# Fitting a nanobody to the loops of a cysteine hydrolase

A protein surface that mixes aromatic rings, exposed backbone and charged side chains poses an awkward problem: a binder must cover the greasy parts without stranding polar groups away from water. The target here, a cysteine hydrolase family protein from Streptomyces mirabilis, offered such a site. All structures and binding effects below were predicted rather than measured, and may be mistaken.

Target sequence, possibly one domain of the protein: MLLIDTVNDVFSEAGKAYRVYKEEFERIGILENLKTLLARAREQGCPVFHAPMSYTESDYTTWKHVSGVHHEMFDNRLFAEGSWGAHFHPDLAPADGEIVIAPHKNIDVLANTDLEVQMRQQDVEYIAVTGMVGTMCVESTARSCMEHGFHVTTSRTRQQPSADALHTTP

Starting nanobody: QVQLVESGGGLVQAGGSLRLSCAASGSTSGIIIMGWYRQAPGKQRDFLAVIDSNGGTQYADSVKGRFTISRDNAKNTAYLQMNSLKVEDTAVYYCAAGKSDPRSRYYWGQGTQVTVSS

A model of the two together, with the target as the first chain:
């Protein structure tokens, strides 16, 4: 199971990005769905990967090629290293033996991180790609994992956690 | 290893005030955030307030304007001043701390009971 951007800026009240997605977040109940899915993955002994987004002061000030989405994140100082906003949500935080990958800087979590190495070292063939945002980091990462030979399931379009959220089809 | 000990809980009448304290001990180097959460019986743990090492604060909407978080870095202690208390504020209040590495676990206190009577 892969959890993307399960940090306070996205998932906690008073998080800088939480208010942008508040209505959708409340309608979908994604926090409760992720808590349920995570608990099931832990009970089954599945490998769990946590993918945080985090920016340093150097990132905010030195990038020469800033996309529209990075402009918004940088203007608001989302995911600032060392802030509460960049820390994991306490109900989705890593447990002992779970893997936290290197912070991603771009939308695709597989790109320029240790995610693929960590998945291969755990003999992962099937990955449930979850977290926020479904149309950005989750979708992009799901496509990238598929192109790299993983069997991929995503929960971005589902309202309820279920066995279908963990189901993989070749 | 960080230990957190909450104090200052108790029984208070609606409209009253209470001040909670959270003292951190052990390996306190690198603590950059301290925060307060609460859990009422049969409910999930709710975020209340957080303070960083620079004094920056954030609050849940339900307590904004009534609760104030503060911090004494020399004592490794966070405080929650709770004013205009309501019966709905009755819960166990937990202190939390996080270190500079977001990969590190959260540290939690054992909690202190706050009971608001009408």

Numbering runs sequentially along each chain and follows no antibody scheme. Every mutation was in the nanobody, and each trial was built on, and compared with, the best design so far.

## CDR2 and the tip of CDR3

Trial 1 changed glutamine 58 to tryptophan in CDR2 and arginine 103 to valine in CDR3. Gln58 had rested against target Trp84, and Arg103 against target Val100. The modelled interaction stayed about the same, so neither mutation was kept. Trp58 reached target Ala14 as well as Trp84, while Val103 only grazed target Pro94 and Val100. A gain at one position may have offset a loss at the other.

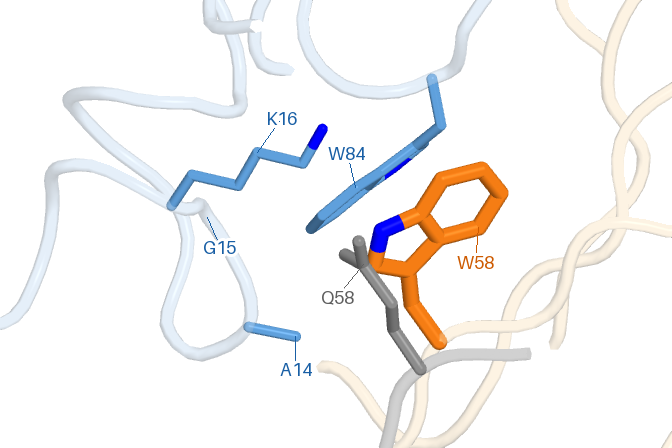
Glutamine 58 to tryptophan, with the old side chain in gray, the new one in orange, and target Ala14, Lys16 and Trp84 in blue. Only one of the repeated predictions is pictured each time, with dashes for its possible hydrogen bonds; some don't hold up in repeat predictions, and the text doesn't count them.

Trial 2 paired aspartate 101 to asparagine with proline 102 to lysine, both in CDR3. Asp101 had no lasting partner, and Pro102 just brushed target Phe88. By the model, binding was about as likely as before, and the starting design stayed. Asn101 found no partner either, and Lys102 merely skimmed target Val100, which probably left little to gain or lose.

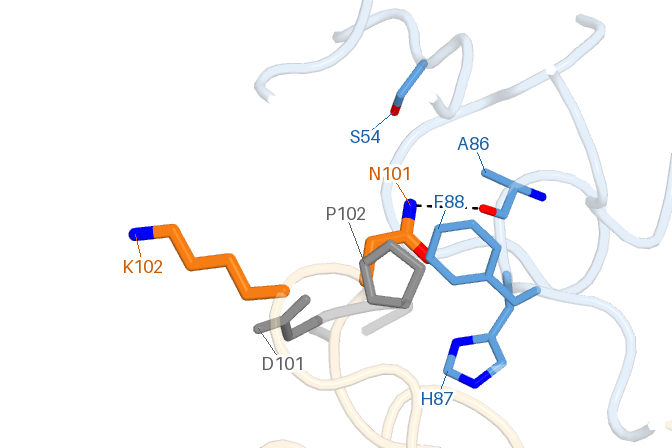
Proline 102 to lysine and aspartate 101 to asparagine near target His87 and Phe88, with the old binder overlaid on the new pose.

In trial 3, the mutations were glycine 98 to arginine and proline 102 to isoleucine. The old CDR3 residues had made glancing contact with target His87 and Phe88, respectively. The pair was predicted to be advantageous and was carried forward. Arg98 hydrogen-bonded to target His87, and Ile102 settled against target Pro52, His87 and Phe88, although binder Lys99 lost its backbone hydrogen bond to that histidine. A branched hydrocarbon suits a cluster of rings, but either mutation could have supplied the gain.

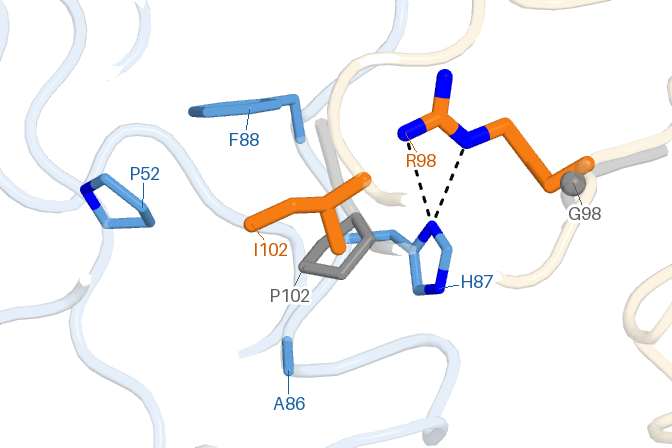
Proline 102 to isoleucine and glycine 98 to arginine beside target Pro52, His87 and Phe88.

## CDR3 along the target's His87 to Pro90 loop

Trial 4 combined serine 100 to threonine with tyrosine 106 to leucine. Ser100 had lightly touched target His87. Tyr106 had hydrogen-bonded to the backbone of target Phe88 and lain against that residue, His89, Pro90 and Ala93. The modelled interaction became far weaker, and the pair was dropped. No reliable pose emerged, so the new contacts were unknown. Leucine has neither a flat ring nor a hydroxyl, a plausible handicap against this loop.

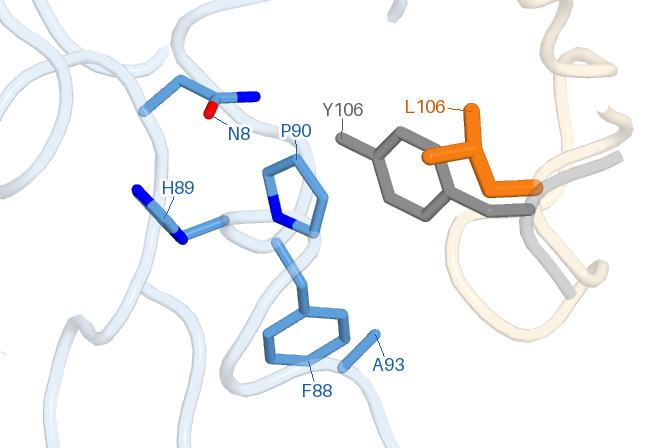
Tyrosine 106 to leucine, shown with target Asn8, Phe88 and Pro90.

Trial 5 changed isoleucine 32 to proline in CDR1 and tyrosine 106 to asparagine. Ile32 had sat against target Gly82, and Tyr106 along the target loop around Pro90. This design was much less likely to bind, by the model, and was discarded. It could not be placed on the target with confidence. Asparagine can form hydrogen bonds but probably lacked tyrosine's reach, and proline may also have distorted CDR1.

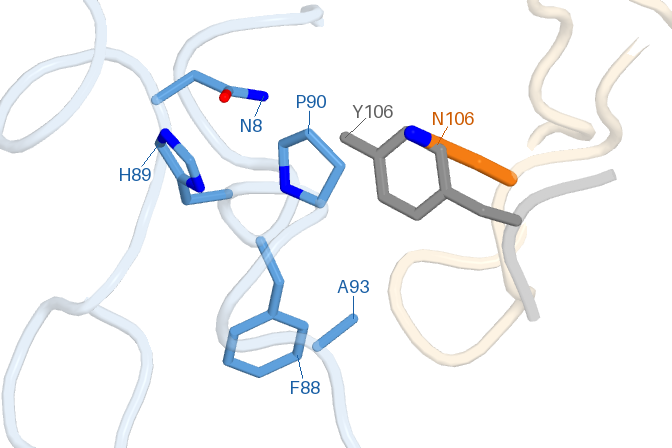
Tyrosine 106 to asparagine, shown with target Phe88, His89, Pro90 and Ala93.

Trial 6 exchanged two basic residues, lysine 99 to arginine and arginine 103 to lysine. Lys99 had grazed target His87, while Arg103 had leaned on target Val100. The exchange was predicted to destabilize the complex and was not kept. Both new residues retained those contacts, but binder Ile102 came off target His87. With charge unchanged, side-chain shape may have mattered, though the contacts gave no clear explanation.

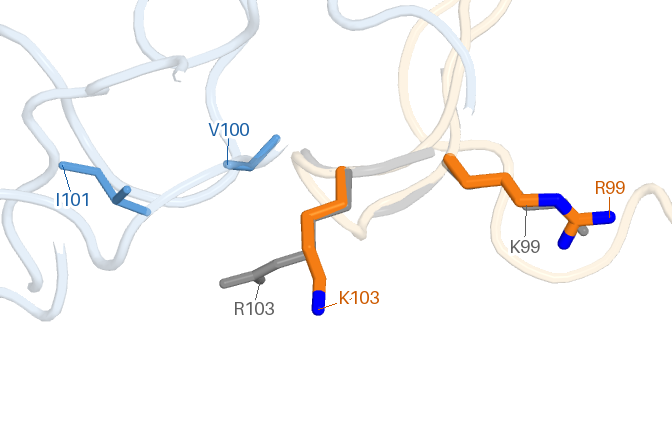
Arginine 103 to lysine and lysine 99 to arginine, with target Val100 and Ile101.

Trial 7 introduced serine 100 to glutamine and isoleucine 102 to arginine. Ser100 had been at the edge of target His87, and Ile102 had covered target Pro52, His87 and Phe88. The mutations were predicted to be severely damaging and were left behind. Gln100 had no steady partner, Arg102 only brushed target Val100, and binder Arg103 lost its packing there. A charged group was probably a poor substitute for hydrocarbon on those rings, although Gln100 may have contributed.

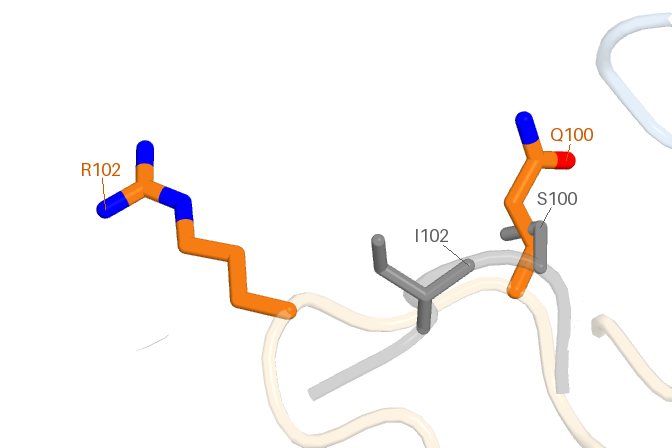
Isoleucine 102 to arginine and serine 100 to glutamine, with the old binder overlaid on the new pose and no target residue near enough to draw.

Trial 8 changed arginine 98 to leucine and aspartate 101 to serine. Arg98 had hydrogen-bonded to target His87, whereas Asp101 had no regular contact. The modelled interaction grew stronger, making this the best design so far. Leu98 packed against target His87, which Ser101 also lightly touched, and binder Arg103 gained hydrogen bonds to the backbone of target Ala95 and Glu98. Binder Ile102, however, lost its packing on target Pro52 and His87. Nonpolar cover may have suited the histidine better than arginine did, or removing the aspartate may have let CDR3 settle differently.

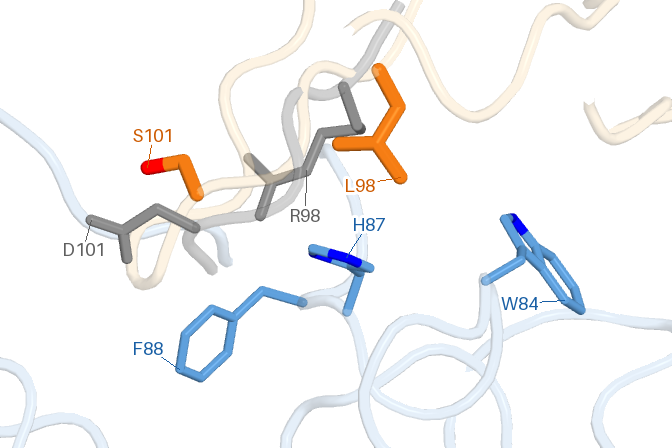
Arginine 98 to leucine and aspartate 101 to serine near target Trp84, His87 and Phe88.

In trial 9, leucine 98 to tyrosine came with isoleucine 102 to lysine. Leu98 had covered target His87, and Ile102 by now only skimmed target Phe88 and Val100. Binding became far less likely, by the model, so both were discarded. Tyr98 packed on target Trp84 and His87 and hydrogen-bonded to the tryptophan's backbone, while Lys102 had no lasting contact. Binder Phe47 and Ala60 both came off target Glu13. Despite its added contacts, the larger ring may have shifted the nanobody, or losing the isoleucine may have been costly.

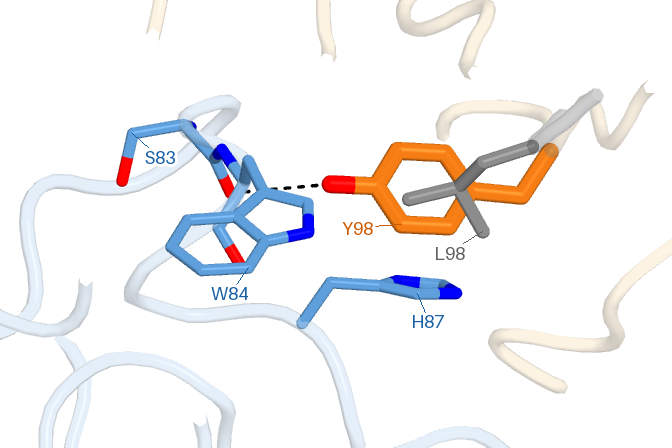
Leucine 98 to tyrosine beside target Ser83, Trp84 and His87.

Trial 10 changed leucine 98 to glycine and tyrosine 106 to threonine. Leu98 had rested on target His87. Tyr106 had lain on target Pro90 and hydrogen-bonded to target Asn8 and the Phe88 backbone. The pair was predicted to destabilize the complex greatly and was dropped. Gly98 scarcely reached the histidine, and Thr106 kept the proline contact but neither hydrogen bond. Both replacements were probably too small to do the earlier jobs.

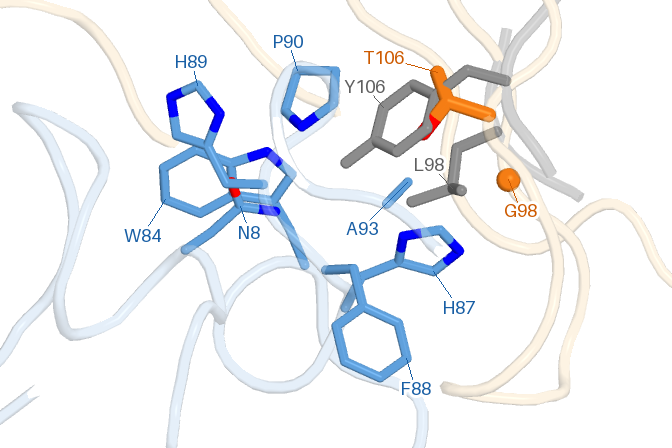
Tyrosine 106 to threonine and leucine 98 to glycine, with target Asn8, His87, Phe88 and Pro90.

Trial 11 combined isoleucine 32 to phenylalanine, serine 104 to proline and tyrosine 106 to arginine. Ile32 had touched target His87, and Ser104 had packed against and hydrogen-bonded to target His87 and Phe88. Tyr106 had linked target Asn8, Phe88 and Pro90. The modelled interaction weakened sharply, and nothing was kept. Without a trustworthy pose, the cause remained uncertain, but proline lacks both serine's hydroxyl and a backbone NH, and arginine cannot reproduce tyrosine's shape.

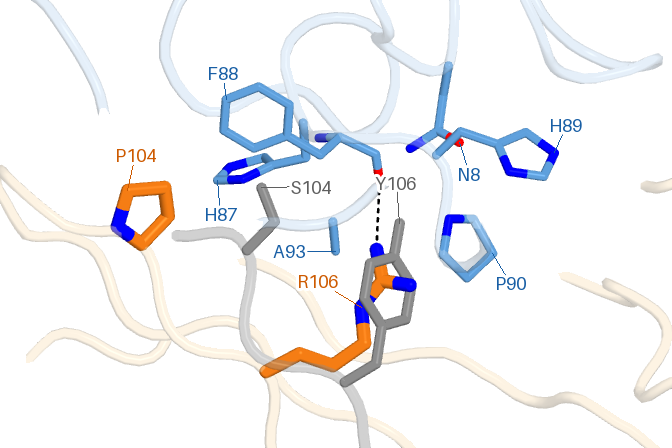
Tyrosine 106 to arginine and serine 104 to proline, shown with target Asn8, His87, Phe88 and Pro90.

## The surroundings of target Trp84 and the adjoining CDR3

Trial 12 changed glycine 56 to aspartate and glutamine 58 to lysine in CDR2, plus arginine 105 to proline in CDR3. Gly56 had no steady partner, Gln58 had lain against target Trp84, and Arg105 had formed a salt bridge with target Asp96. Together, the mutations were predicted to stabilize the complex, and all were carried forward.

Lys58 still packed on the tryptophan, while Asp56 and Pro105 made no lasting contact. Binder Lys99 and Ser101 gained backbone hydrogen bonds to target His87, and binder Ile33 reached target Ser83. The salt bridge disappeared, as did the bonds from binder Arg103 to target Ala95 and Glu98. Proline may have held CDR3 in a useful shape, but its effect could not be separated from the CDR2 changes.

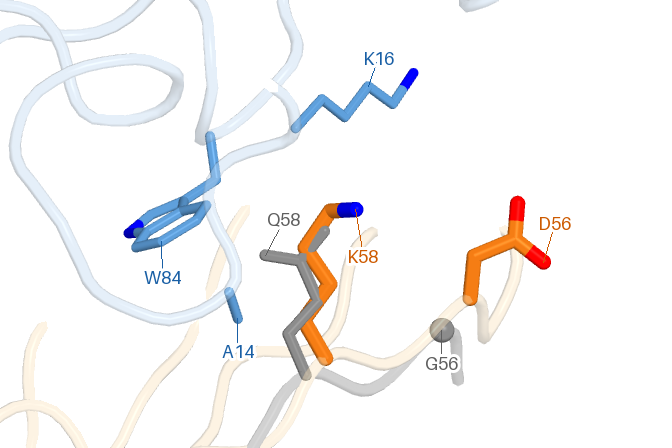
Glutamine 58 to lysine and glycine 56 to aspartate, with target Ala14, Lys16 and Trp84.

Trial 13 paired isoleucine 32 to arginine with tyrosine 59 to lysine. Ile32 had rested on target Gly82, and Tyr59, in CDR2, had just reached target Ala14. The mutations were predicted to be tolerated, with no clear gain, and were not adopted. Both contacts persisted, suggesting that these positions were exposed enough to accommodate a charge.

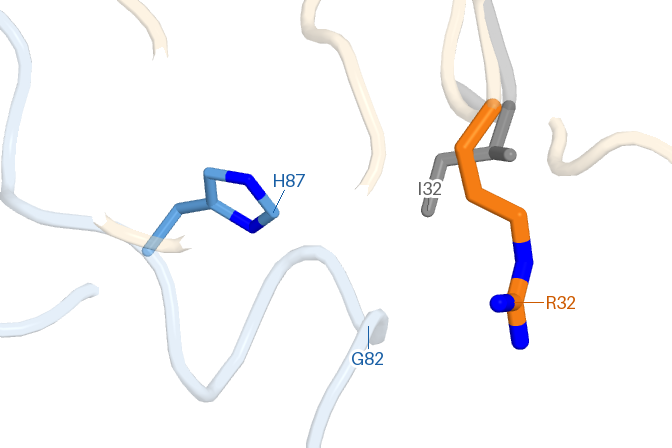
Isoleucine 32 to arginine near target Gly82 and His87.

Trial 14 brought together lysine 99 to isoleucine, arginine 103 to glutamine and tyrosine 106 to histidine. Lys99 had made a backbone hydrogen bond to target His87, and Arg103 had packed on target Val100 and bonded to its backbone. Tyr106 had engaged target Asn8, Phe88 and Pro90. By the model, this design was much less likely to bind, and it was set aside.

Ile99 preserved the backbone bond, but Gln103 kept only its packing, and binder Ser101 lost its bond to target His87. His106 still touched target Pro90 and bonded to the Phe88 backbone, yet lost the Asn8 bond and the Phe88 packing. The smaller ring seemed to do only part of tyrosine's job, though the other losses may also have counted.

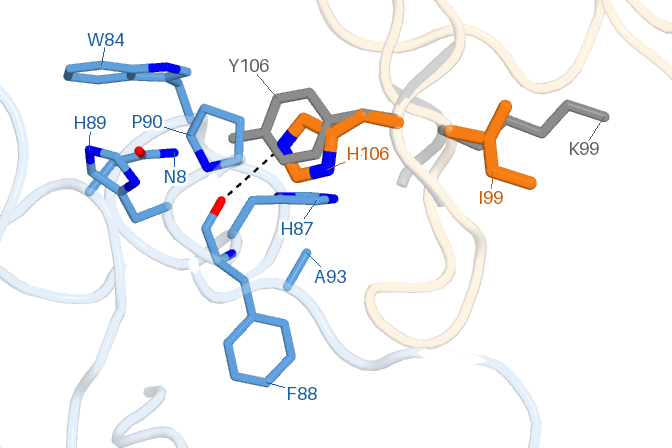
Tyrosine 106 to histidine and lysine 99 to isoleucine, with target Asn8, His87, Phe88 and Pro90.

Trial 15 changed valine 50 to leucine in CDR2 and tyrosine 106 to arginine. Val50 had packed against target Trp84, and Tyr106 had spanned target Asn8, Phe88 and Pro90. The modelled interaction became much weaker, so neither was retained. Arg106 kept the proline contact and the bond to the target Phe88 backbone, but lost the Asn8 bond and Phe88 packing. Leu50 stayed on the tryptophan, while binder Phe47 came off it and off target Glu13. Crowding by leucine may have compounded the loss of tyrosine.

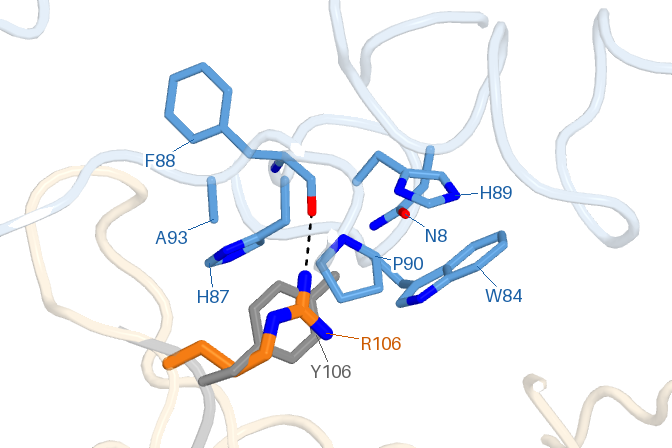
Tyrosine 106 to arginine beside target Asn8, Phe88 and Pro90.

Trial 16 combined isoleucine 33 to lysine in CDR1 with tyrosine 59 to arginine. Ile33 had covered target Ser83 and Trp84, and Tyr59 had grazed target Ala14. The pair was predicted to be highly damaging and was dropped. Both new residues kept the same partners, so the contacts did not explain the result. Since position 59 had accepted lysine, one possibility is that Lys33 paid a penalty for partly burying its charge.

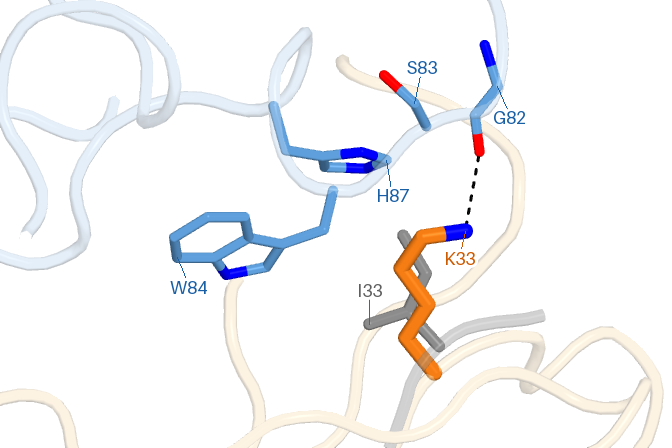
Isoleucine 33 to lysine near target Gly82, Ser83, Trp84 and His87.

## The whole interface

The best design overall came from trial 12 and was far more likely to bind than the starting nanobody, by the model. It carried Ile102 from trial 3, Leu98 and Ser101 from trial 8, and Asp56, Lys58 and Pro105 from trial 12.

Final nanobody: QVQLVESGGGLVQAGGSLRLSCAASGSTSGIIIMGWYRQAPGKQRDFLAVIDSNGDTKYADSVKGRFTISRDNAKNTAYLQMNSLKVEDTAVYYCAALKSSIRSPYYWGQGTQVTVSS

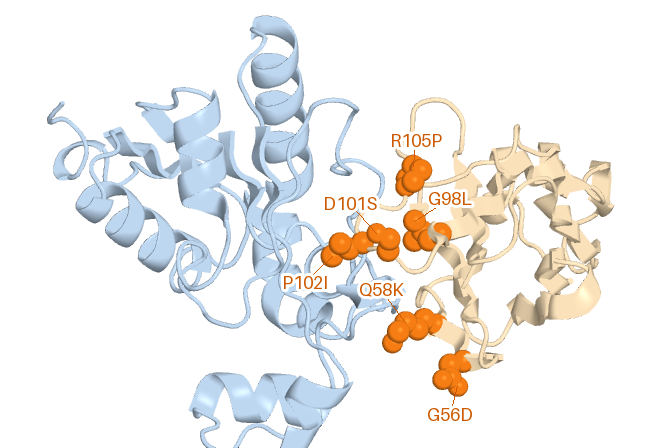
The final complex, with the target in pale blue, the nanobody in pale orange and side chains that differ from the start as orange spheres.

No mutation was tried alone, so preferences at single positions remain inferences. The predictions most consistently favored tyrosine at binder position 106, where it packed on target Phe88 and Pro90 and hydrogen-bonded to Asn8 and the Phe88 backbone. Every design that replaced it had a far weaker modelled interaction.

They also favored nonpolar cover for the target's rings: binder Ile33, Phe47 and Val50 around target Trp84, binder Leu98 on target His87, and binder Ile102 on target Pro52 and Phe88. Polar support came from CDR3 backbone bonds to target His87 and from binder Arg103 at target Val100. The framework contributed too, although no trial tested it, with Tyr37 and Trp108 on target Pro90 and Arg45 paired with target Asp91.

By these predictions, a binder should keep Tyr106 and Arg103, use medium-sized aliphatic side chains at 33, 98 and 102, avoid positive charge at 33 and 102, and be wary of extra bulk at 50. Positions 32, 58 and 59 appeared to be safer places for a charged side chain.